# Mutations in a minibinder against a SelB winged-helix domain protein

The target is the elongation factor SelB fourth winged-helix domain-containing protein from Clostridia.

Target sequence: MLKTRILEKNCYEEAKKLIYDYIKKNGSITAAQWRDLLNTSRKYAVALLENFDSIKLTKRIDDKRVLQD

Starting binder: PEEIVRLIDQITEENKEEIGNLAIDGIISALRRARTEEEYEMLYFIAALLILEVDDKEITKRQLERIRGVGTKGREKYFEMLERVAAQ

Predicted complex (target, then binder):
């Protein structure tokens, strides 16, 4: 069930900007912080993180993500 | 893509195989036509959402096999992402 409109092009691009800005300011983000920031389920939050890792926006280090060079 | 997302939104336990088949058919067709990195990125993310909504290892296994059958050369990172989502 898709309770958020993350798949809409505008929402997806906004999510990319949101995580970029957060990590740039704070150094890293955890999956729990990301879920809370999006106000969504853990499954969808983690799926976005996996997607951001695959496009080299983020890199997973232990329990958190940082920006990938 | 909107049509595929609408199908995913309709998935229930009772219809997940039927609707999942329609959604995966659409994803496969779109992957064969895709030309840009942006298109692949979005289509593979839609596939990840389908896997999450189906939440059924048997159905997901067949869906991944069909996506692999399109060919993953040059797109291995996206397919590996789907495998990680499916393993959740």
């Amino acid at each position: 069930m898709l309770k958020t409109r993350i798949l809409e092009k505008n929402c997806y691009e906004e999510a990319k900007k949101l995580i970029y800005d957060y990590i740039k300011k704070n150094g890293s983000i955890t999956a729990a912080q990301w879920r809370d920031l999006l106000n969504t389920s853990r499954k969808y939050a983690v799926a976005l993180l996996e997607n951001f890792d695959s496009i080299k926006l983020t890199k997973r280090i232990d329990d958190k993500r940082v920006l990938q060079d | 893509p909107e049509e595929i997302v609408r199908l995913i939104d309709q998935i229930t336990e009772e219809n997940k195989e039927e609707i999942g088949n329609l959604a995966i058919d659409g994803i496969i067709s779109a992957l064969r036509r895709a030309r840009t990195e942006e298109e692949y990125e979005m289509l593979y993310f839609i596939a990840a959402l389908l896997i999450l909504e189906v939440d059924d290892k048997e159905i997901t296994k067949r869906q991944l096999e069909r996506i692999r059958g399109v060919g993953t050369k040059g797109r291995e990172k996206y397919f590996e992402m789907l495998e990680r989502v499916a393993a959740q």

All structures and changes in binding described here come from computation, and none has been measured.

## Glu41Leu and Glu65Ser

Binder Glu41, on helix 3, hydrogen-bonds to target Tyr12, forms a salt bridge with Lys16 and touches Ile55; binder Glu65, on helix 4, has no steady partner. According to the prediction, this variant binds far worse than the starting design. It cannot be placed reliably on the target, perhaps because leucine gives up the glutamate's polar bonds.

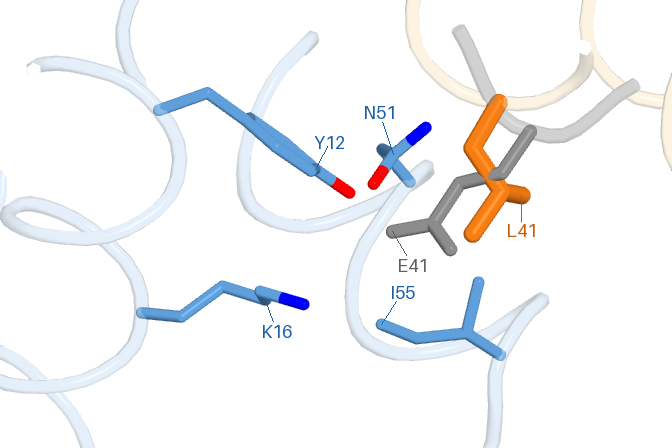
Glu41Leu, with the old side chain gray, the new one orange, and target Tyr12, Lys16, Asn51 and Ile55 blue. In every panel, a dashed line is a polar contact in that particular model; the text counts only contacts that most of the models share.

## Glu38Arg and Phe45Lys

On binder helix 3, Glu38 pairs with target Lys9, while Phe45 nestles among target Ile6, Leu7, Tyr12, Ala47, Leu48 and Asn51. Estimated affinity falls far below that of the starting design. No dependable complex emerges, and burying lysine's charge in a mostly nonpolar patch is a likely cause.

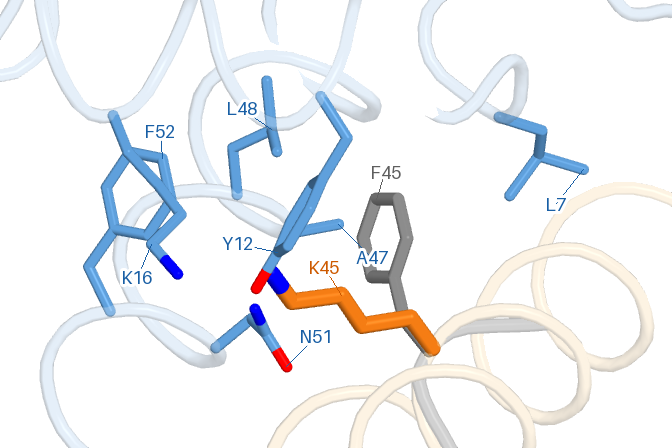
Phe45Lys, overlaid on the earlier pose, near target Leu7, Tyr12 and Leu48.

## Ile46Leu and Leu52Tyr

Along the same helix, Ile46 touches target Leu7, and Leu52 lies against target Lys43 and Tyr44. The pair is a predicted regression from the starting design. Its contacts are uncertain, although tyrosine may be too bulky here.

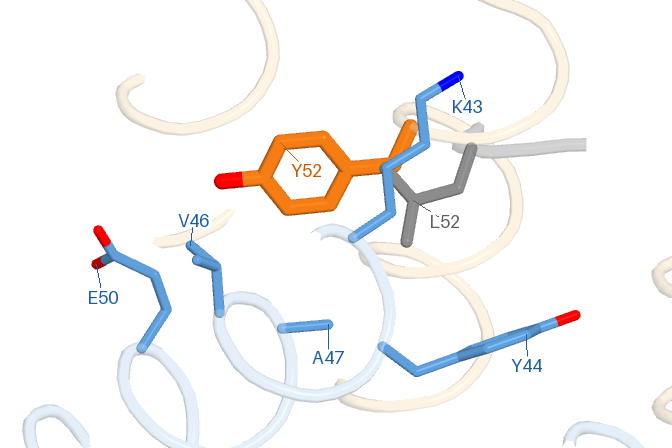
Leu52Tyr beside target Lys43 and Tyr44.

## Phe45Leu and Tyr78His

Binder Phe45 covers the patch around target Leu7 and Leu48, whereas Tyr78, on binder helix 5, only grazes target Ser54 and Ile55. With these mutations, the binder likely ranks far below the starting design. Its placement is unresolved, but leucine may be too small to replace the ring.

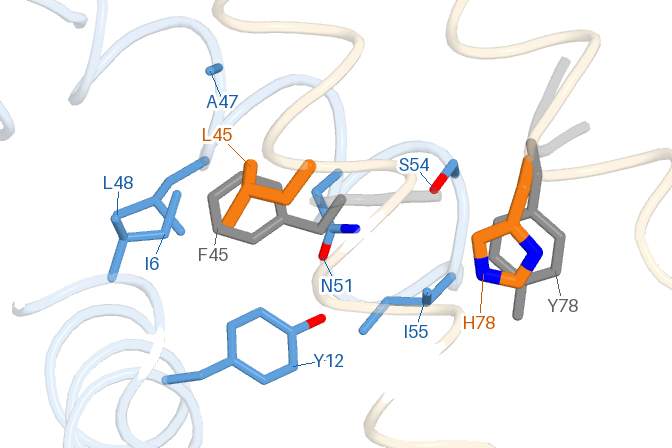
Phe45Leu and Tyr78His with target Tyr12, Leu48, Ser54 and Ile55.

## Phe45Val and Leu49Val

Both original residues touch target Leu7, and binder Leu49 also meets target Tyr44. The variant is predicted to bind far worse than the starting design. No reliable structure results; valine plausibly leaves gaps, and its branched side chain suits a helix poorly.

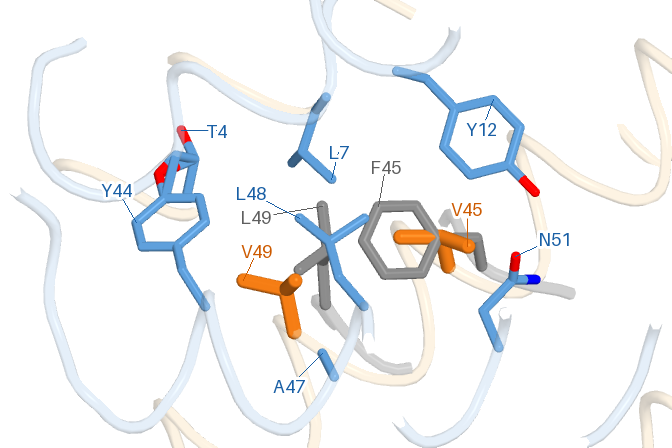
Phe45Val and Leu49Val facing target Leu7, Tyr44 and Leu48.

## Glu41Leu and Gln88Asn

Binder Glu41 bonds to target Tyr12 and Lys16, and the binder's last residue, Gln88, rests on target Val46. Affinity is estimated to be far lower than at the start. The binding geometry is uncertain, but a second loss involving Glu41Leu suggests that the glutamate matters in this background.

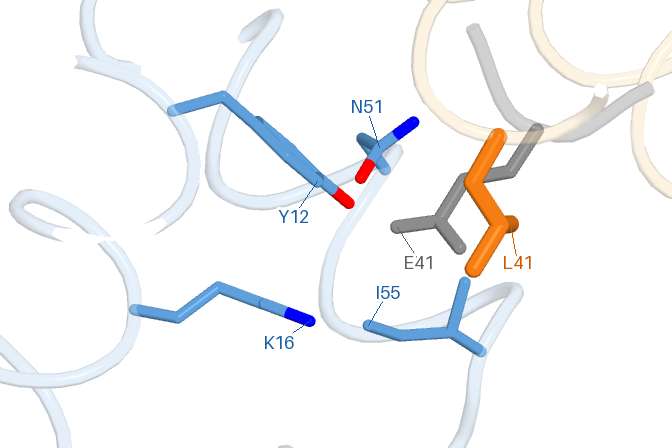
Glu41Leu near target Tyr12, Lys16 and Ile55.

## Leu49Arg and Met81Gly

Binder Leu49 contacts target Leu7 and Tyr44, and binder Met81, on helix 5, contacts target Glu50 and Ser54. The computed result is a step back from the starting design. Without a trustworthy complex, a buried arginine and a helix loosened by glycine are both plausible explanations.

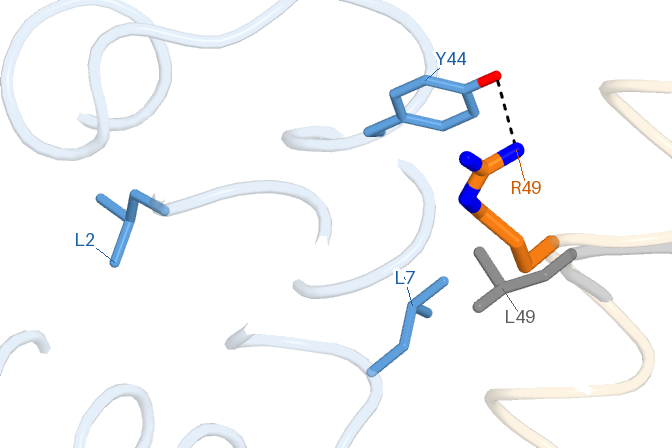
Leu49Arg with target Leu2, Leu7 and Tyr44.

## Glu41His and Leu49Pro

These mutations replace the binder's link to target Tyr12 and Lys16 and its leucine against target Leu7 and Tyr44. The variant likely ranks far below the starting design. Its contacts cannot be assigned, but proline probably distorts helix 3.

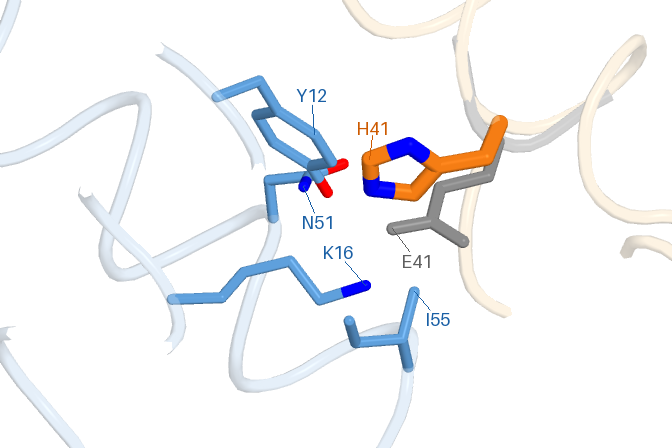
Glu41His, overlaid on the earlier pose, near target Tyr12 and Lys16.

## Val5Thr and Phe45Arg

Binder Val5, on helix 1, shares target Leu7 with binder Phe45. According to the prediction, binding is far weaker than at the start. No clear arrangement is found; both mutations bring polarity to a surface that seems to prefer hydrocarbon.

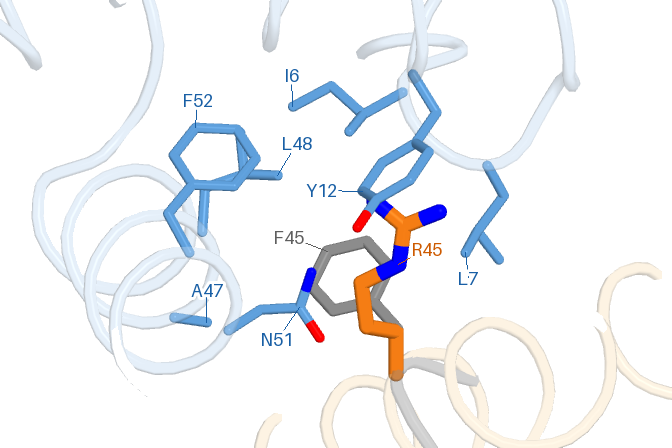
Phe45Arg, overlaid on the earlier pose, among target Ile6, Leu7, Tyr12 and Leu48.

## Phe45Gln and Met81Lys

Binder Phe45 occupies the nonpolar patch, and binder Met81 leans on target Glu50 and Ser54. The variant's estimated affinity is far lower than that of the starting design. Its position is doubtful, and any attraction between lysine and target Glu50 presumably cannot repay the loss of the ring.

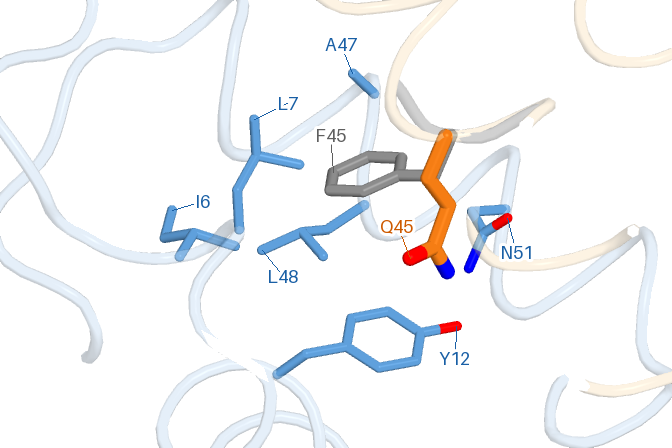
Phe45Gln, overlaid on the earlier pose, near target Leu7, Ala47 and Leu48.

## Glu38Ala and Gln88Asn

Binder Glu38 pairs with target Lys9 but lies near the like-charged Glu13; binder Gln88 touches target Val46. The prediction marks a regression from the starting design. No convincing complex separates the effect of removing the salt bridge from that of shortening the terminal side chain.

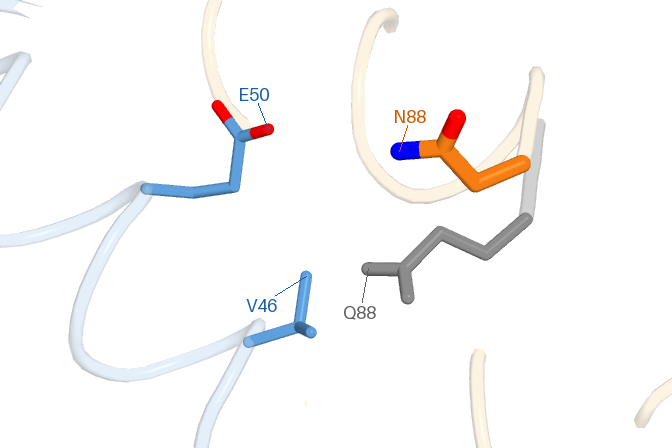
Gln88Asn beside target Val46 and Glu50.

## Met42Tyr and Lys77Tyr

Binder Met42, on helix 3, touches target Tyr12, while binder Lys77, on helix 5, skims target Ser54 and Ile55. With two tyrosines, the binder likely ranks alongside the starting design, which is retained.

The new Tyr42 hydrogen-bonds to the backbone of target Leu7 and Lys9, and the new Tyr77 rests on target Ser54. These gains may be offset by losses nearby: the salt bridge to target Lys9, the hydrogen bond to target Tyr12 and binder Phe45's contact with target Ile6.

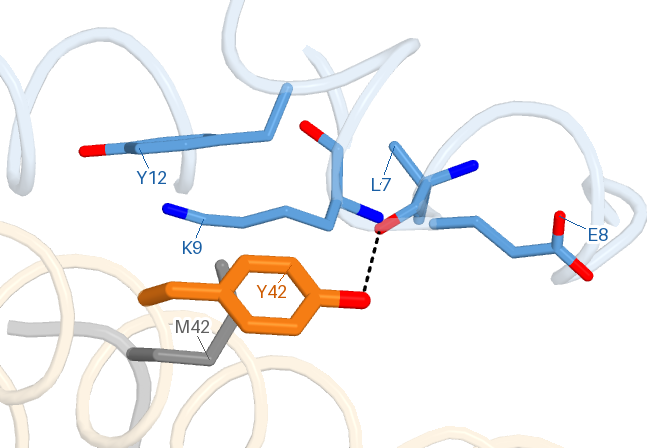
Met42Tyr with target Leu7, Glu8, Lys9 and Tyr12.

## Ile46Met and Leu52Ile

Binder Ile46 meets target Leu7, and binder Leu52 meets target Lys43 and Tyr44. This variant is predicted to bind better than the start and becomes the best design so far. Both new side chains keep the same partners, and binder Glu53 gains packing against target Tyr44. A closer nonpolar fit is the likely reason, though neither mutation can be credited alone.

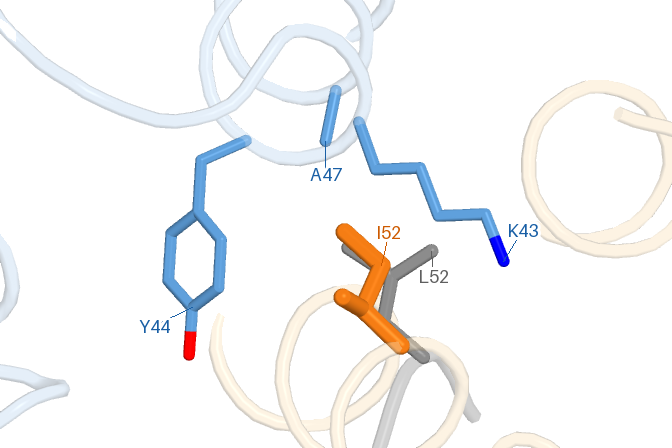
Leu52Ile against target Lys43, Tyr44 and Ala47.

## Met81Gln and Gln88Leu

In the updated binder, Met81 touches target Glu50, Asn51 and Ser54, while Gln88 touches target Val46 and hydrogen-bonds to the backbone of target Lys43. Affinity is estimated to be far lower than for the best design so far. The new Gln81 misses target Asn51, and the new Leu88 keeps target Val46 but loses the hydrogen bond. Either change could weaken the hold of this end of the binder.

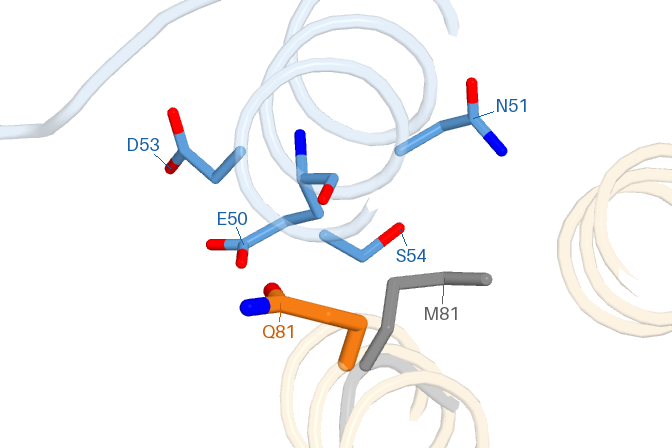
Met81Gln near target Glu50, Asn51 and Ser54.

## Glu41Leu and Ile52Asp

Binder Glu41 still bonds to target Tyr12 and Lys16, and binder Ile52 lies on target Lys43 and Tyr44. The pair is a large predicted improvement on the best design so far, and both mutations are carried forward with Ile46Met.

Asp52 keeps its predecessor's contacts while adding a salt bridge to target Lys3 and a hydrogen bond to target Ser41. Binder Leu41 now touches target Ser54. The binder appears to shift, releasing target Tyr12 and engaging target Thr4 through its own Asp9 and Leu49. Because Glu41Leu features in two earlier losses, aspartate is the likelier source of the gain, perhaps by providing an anchor that makes the glutamate dispensable. No variant isolates it, however.

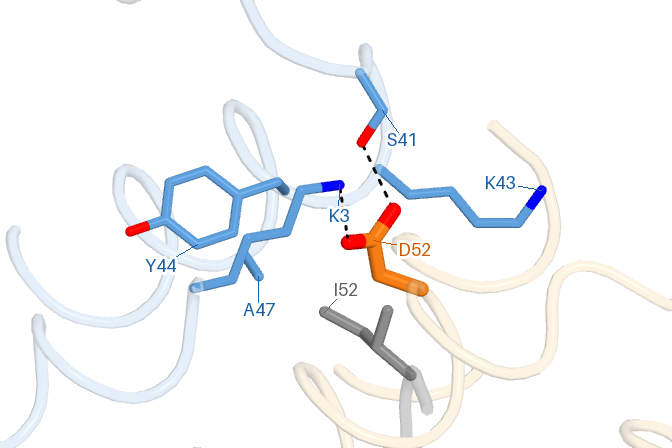
Ile52Asp with target Lys3, Ser41, Lys43 and Tyr44.

## Val85Met and Gln88Val

Binder Val85, on helix 5, now sits against target Lys43, Val46 and Ala47, and binder Gln88 hydrogen-bonds to target Arg42. With these mutations, the binder likely ranks far below the best design so far. The complex is poorly defined; methionine may crowd the site, and valine's side chain cannot hydrogen-bond.

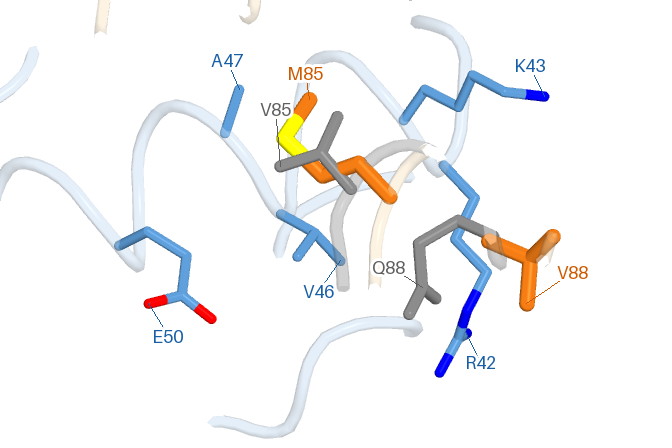
Val85Met and Gln88Val, overlaid on the earlier pose, near target Arg42, Lys43 and Val46.

## Asp9Glu and Phe45Leu

Binder Asp9, on helix 1, touches target Leu2 and hydrogen-bonds to Thr4, while binder Phe45 still fills the nonpolar patch. The variant is predicted to bind far worse than the best design so far. The new Glu9 only brushes target Thr4, and Leu45 gains target Tyr44 but loses Ile6, Leu7 and Asn51. The salt bridge to target Lys3 also disappears. Renewed contacts with target Lys9 and Tyr12 apparently cannot compensate.

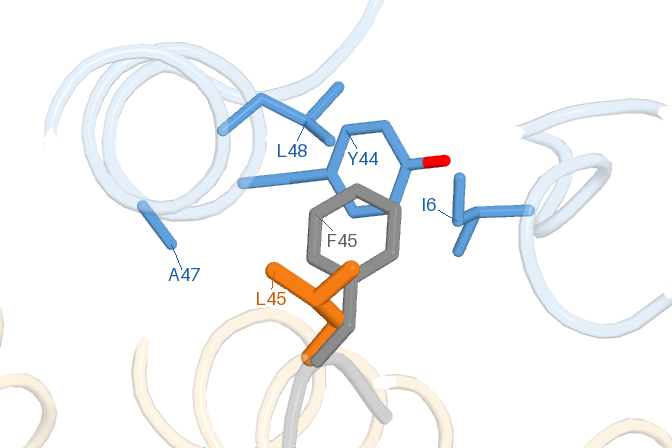
Phe45Leu, with the old binder overlaid on the new pose, near target Ile6, Tyr44, Ala47 and Leu48.

## Met46Lys and Ala86Ser

Binder Met46 lies against target Leu7, whereas binder Ala86, on helix 5, scarcely reaches target Lys43. Estimated affinity is far below that of the best design so far. The new contacts are unknown, but a charge beside target Leu7 is the more plausible liability.

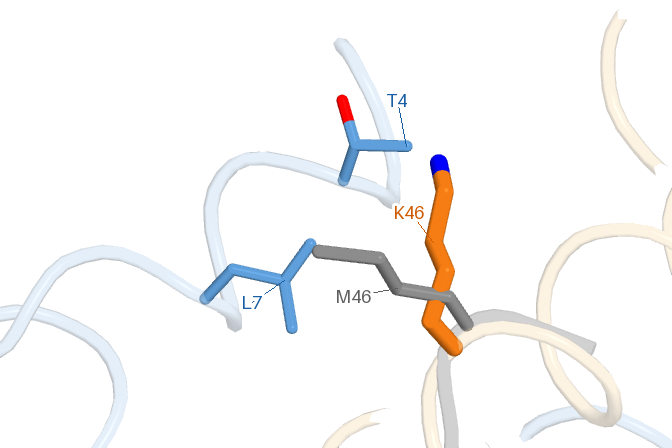
Met46Lys, overlaid on the earlier pose, beside target Thr4 and Leu7.

## What the target wants from a binder

The best design overall carries Glu41Leu, Ile46Met and Leu52Asp, and is predicted to bind far better than the start, with a confidently modelled interface.

Final binder: PEEIVRLIDQITEENKEEIGNLAIDGIISALRRARTEEEYLMLYFMAALLIDEVDDKEITKRQLERIRGVGTKGREKYFEMLERVAAQ

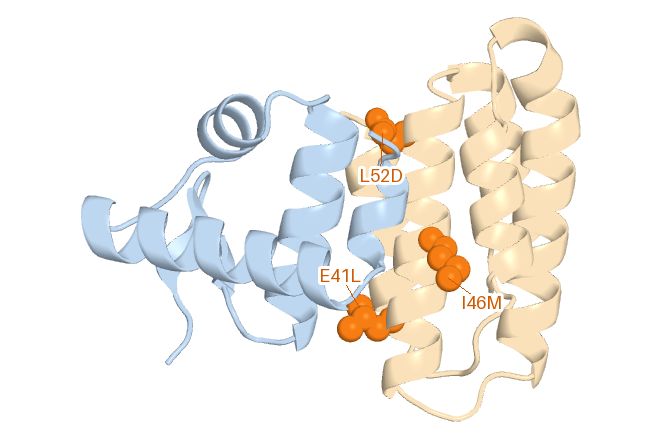
The final complex, with the target pale blue, the binder pale orange and the mutated side chains as orange spheres.

The predictions favor a nonpolar core on binder helix 3. Phe45 supplies an aromatic ring against target Ile6, Leu7, Ala47 and Leu48, supported by binder Met46 and Leu49 around target Leu7. Beside this core, they favor aspartate at binder position 52, facing target Lys3 and Ser41. Leucine at position 41 is favored only in its company.

Helix 1 and the binder's far end secure the flanks. Here the preferred design keeps Asp9 bonded to target Thr4, Met81 against target Glu50, a compact Val85 against target Val46, and Gln88 bonded to target Arg42.

The predictions disfavor smaller, polar or charged replacements for binder Phe45, positive charge at positions 46 and 49, proline within helix 3, and the replacements tried for Met81 and Gln88. Because all mutations come in pairs, these preferences remain inferences, best supported where several variants agree, as at position 45.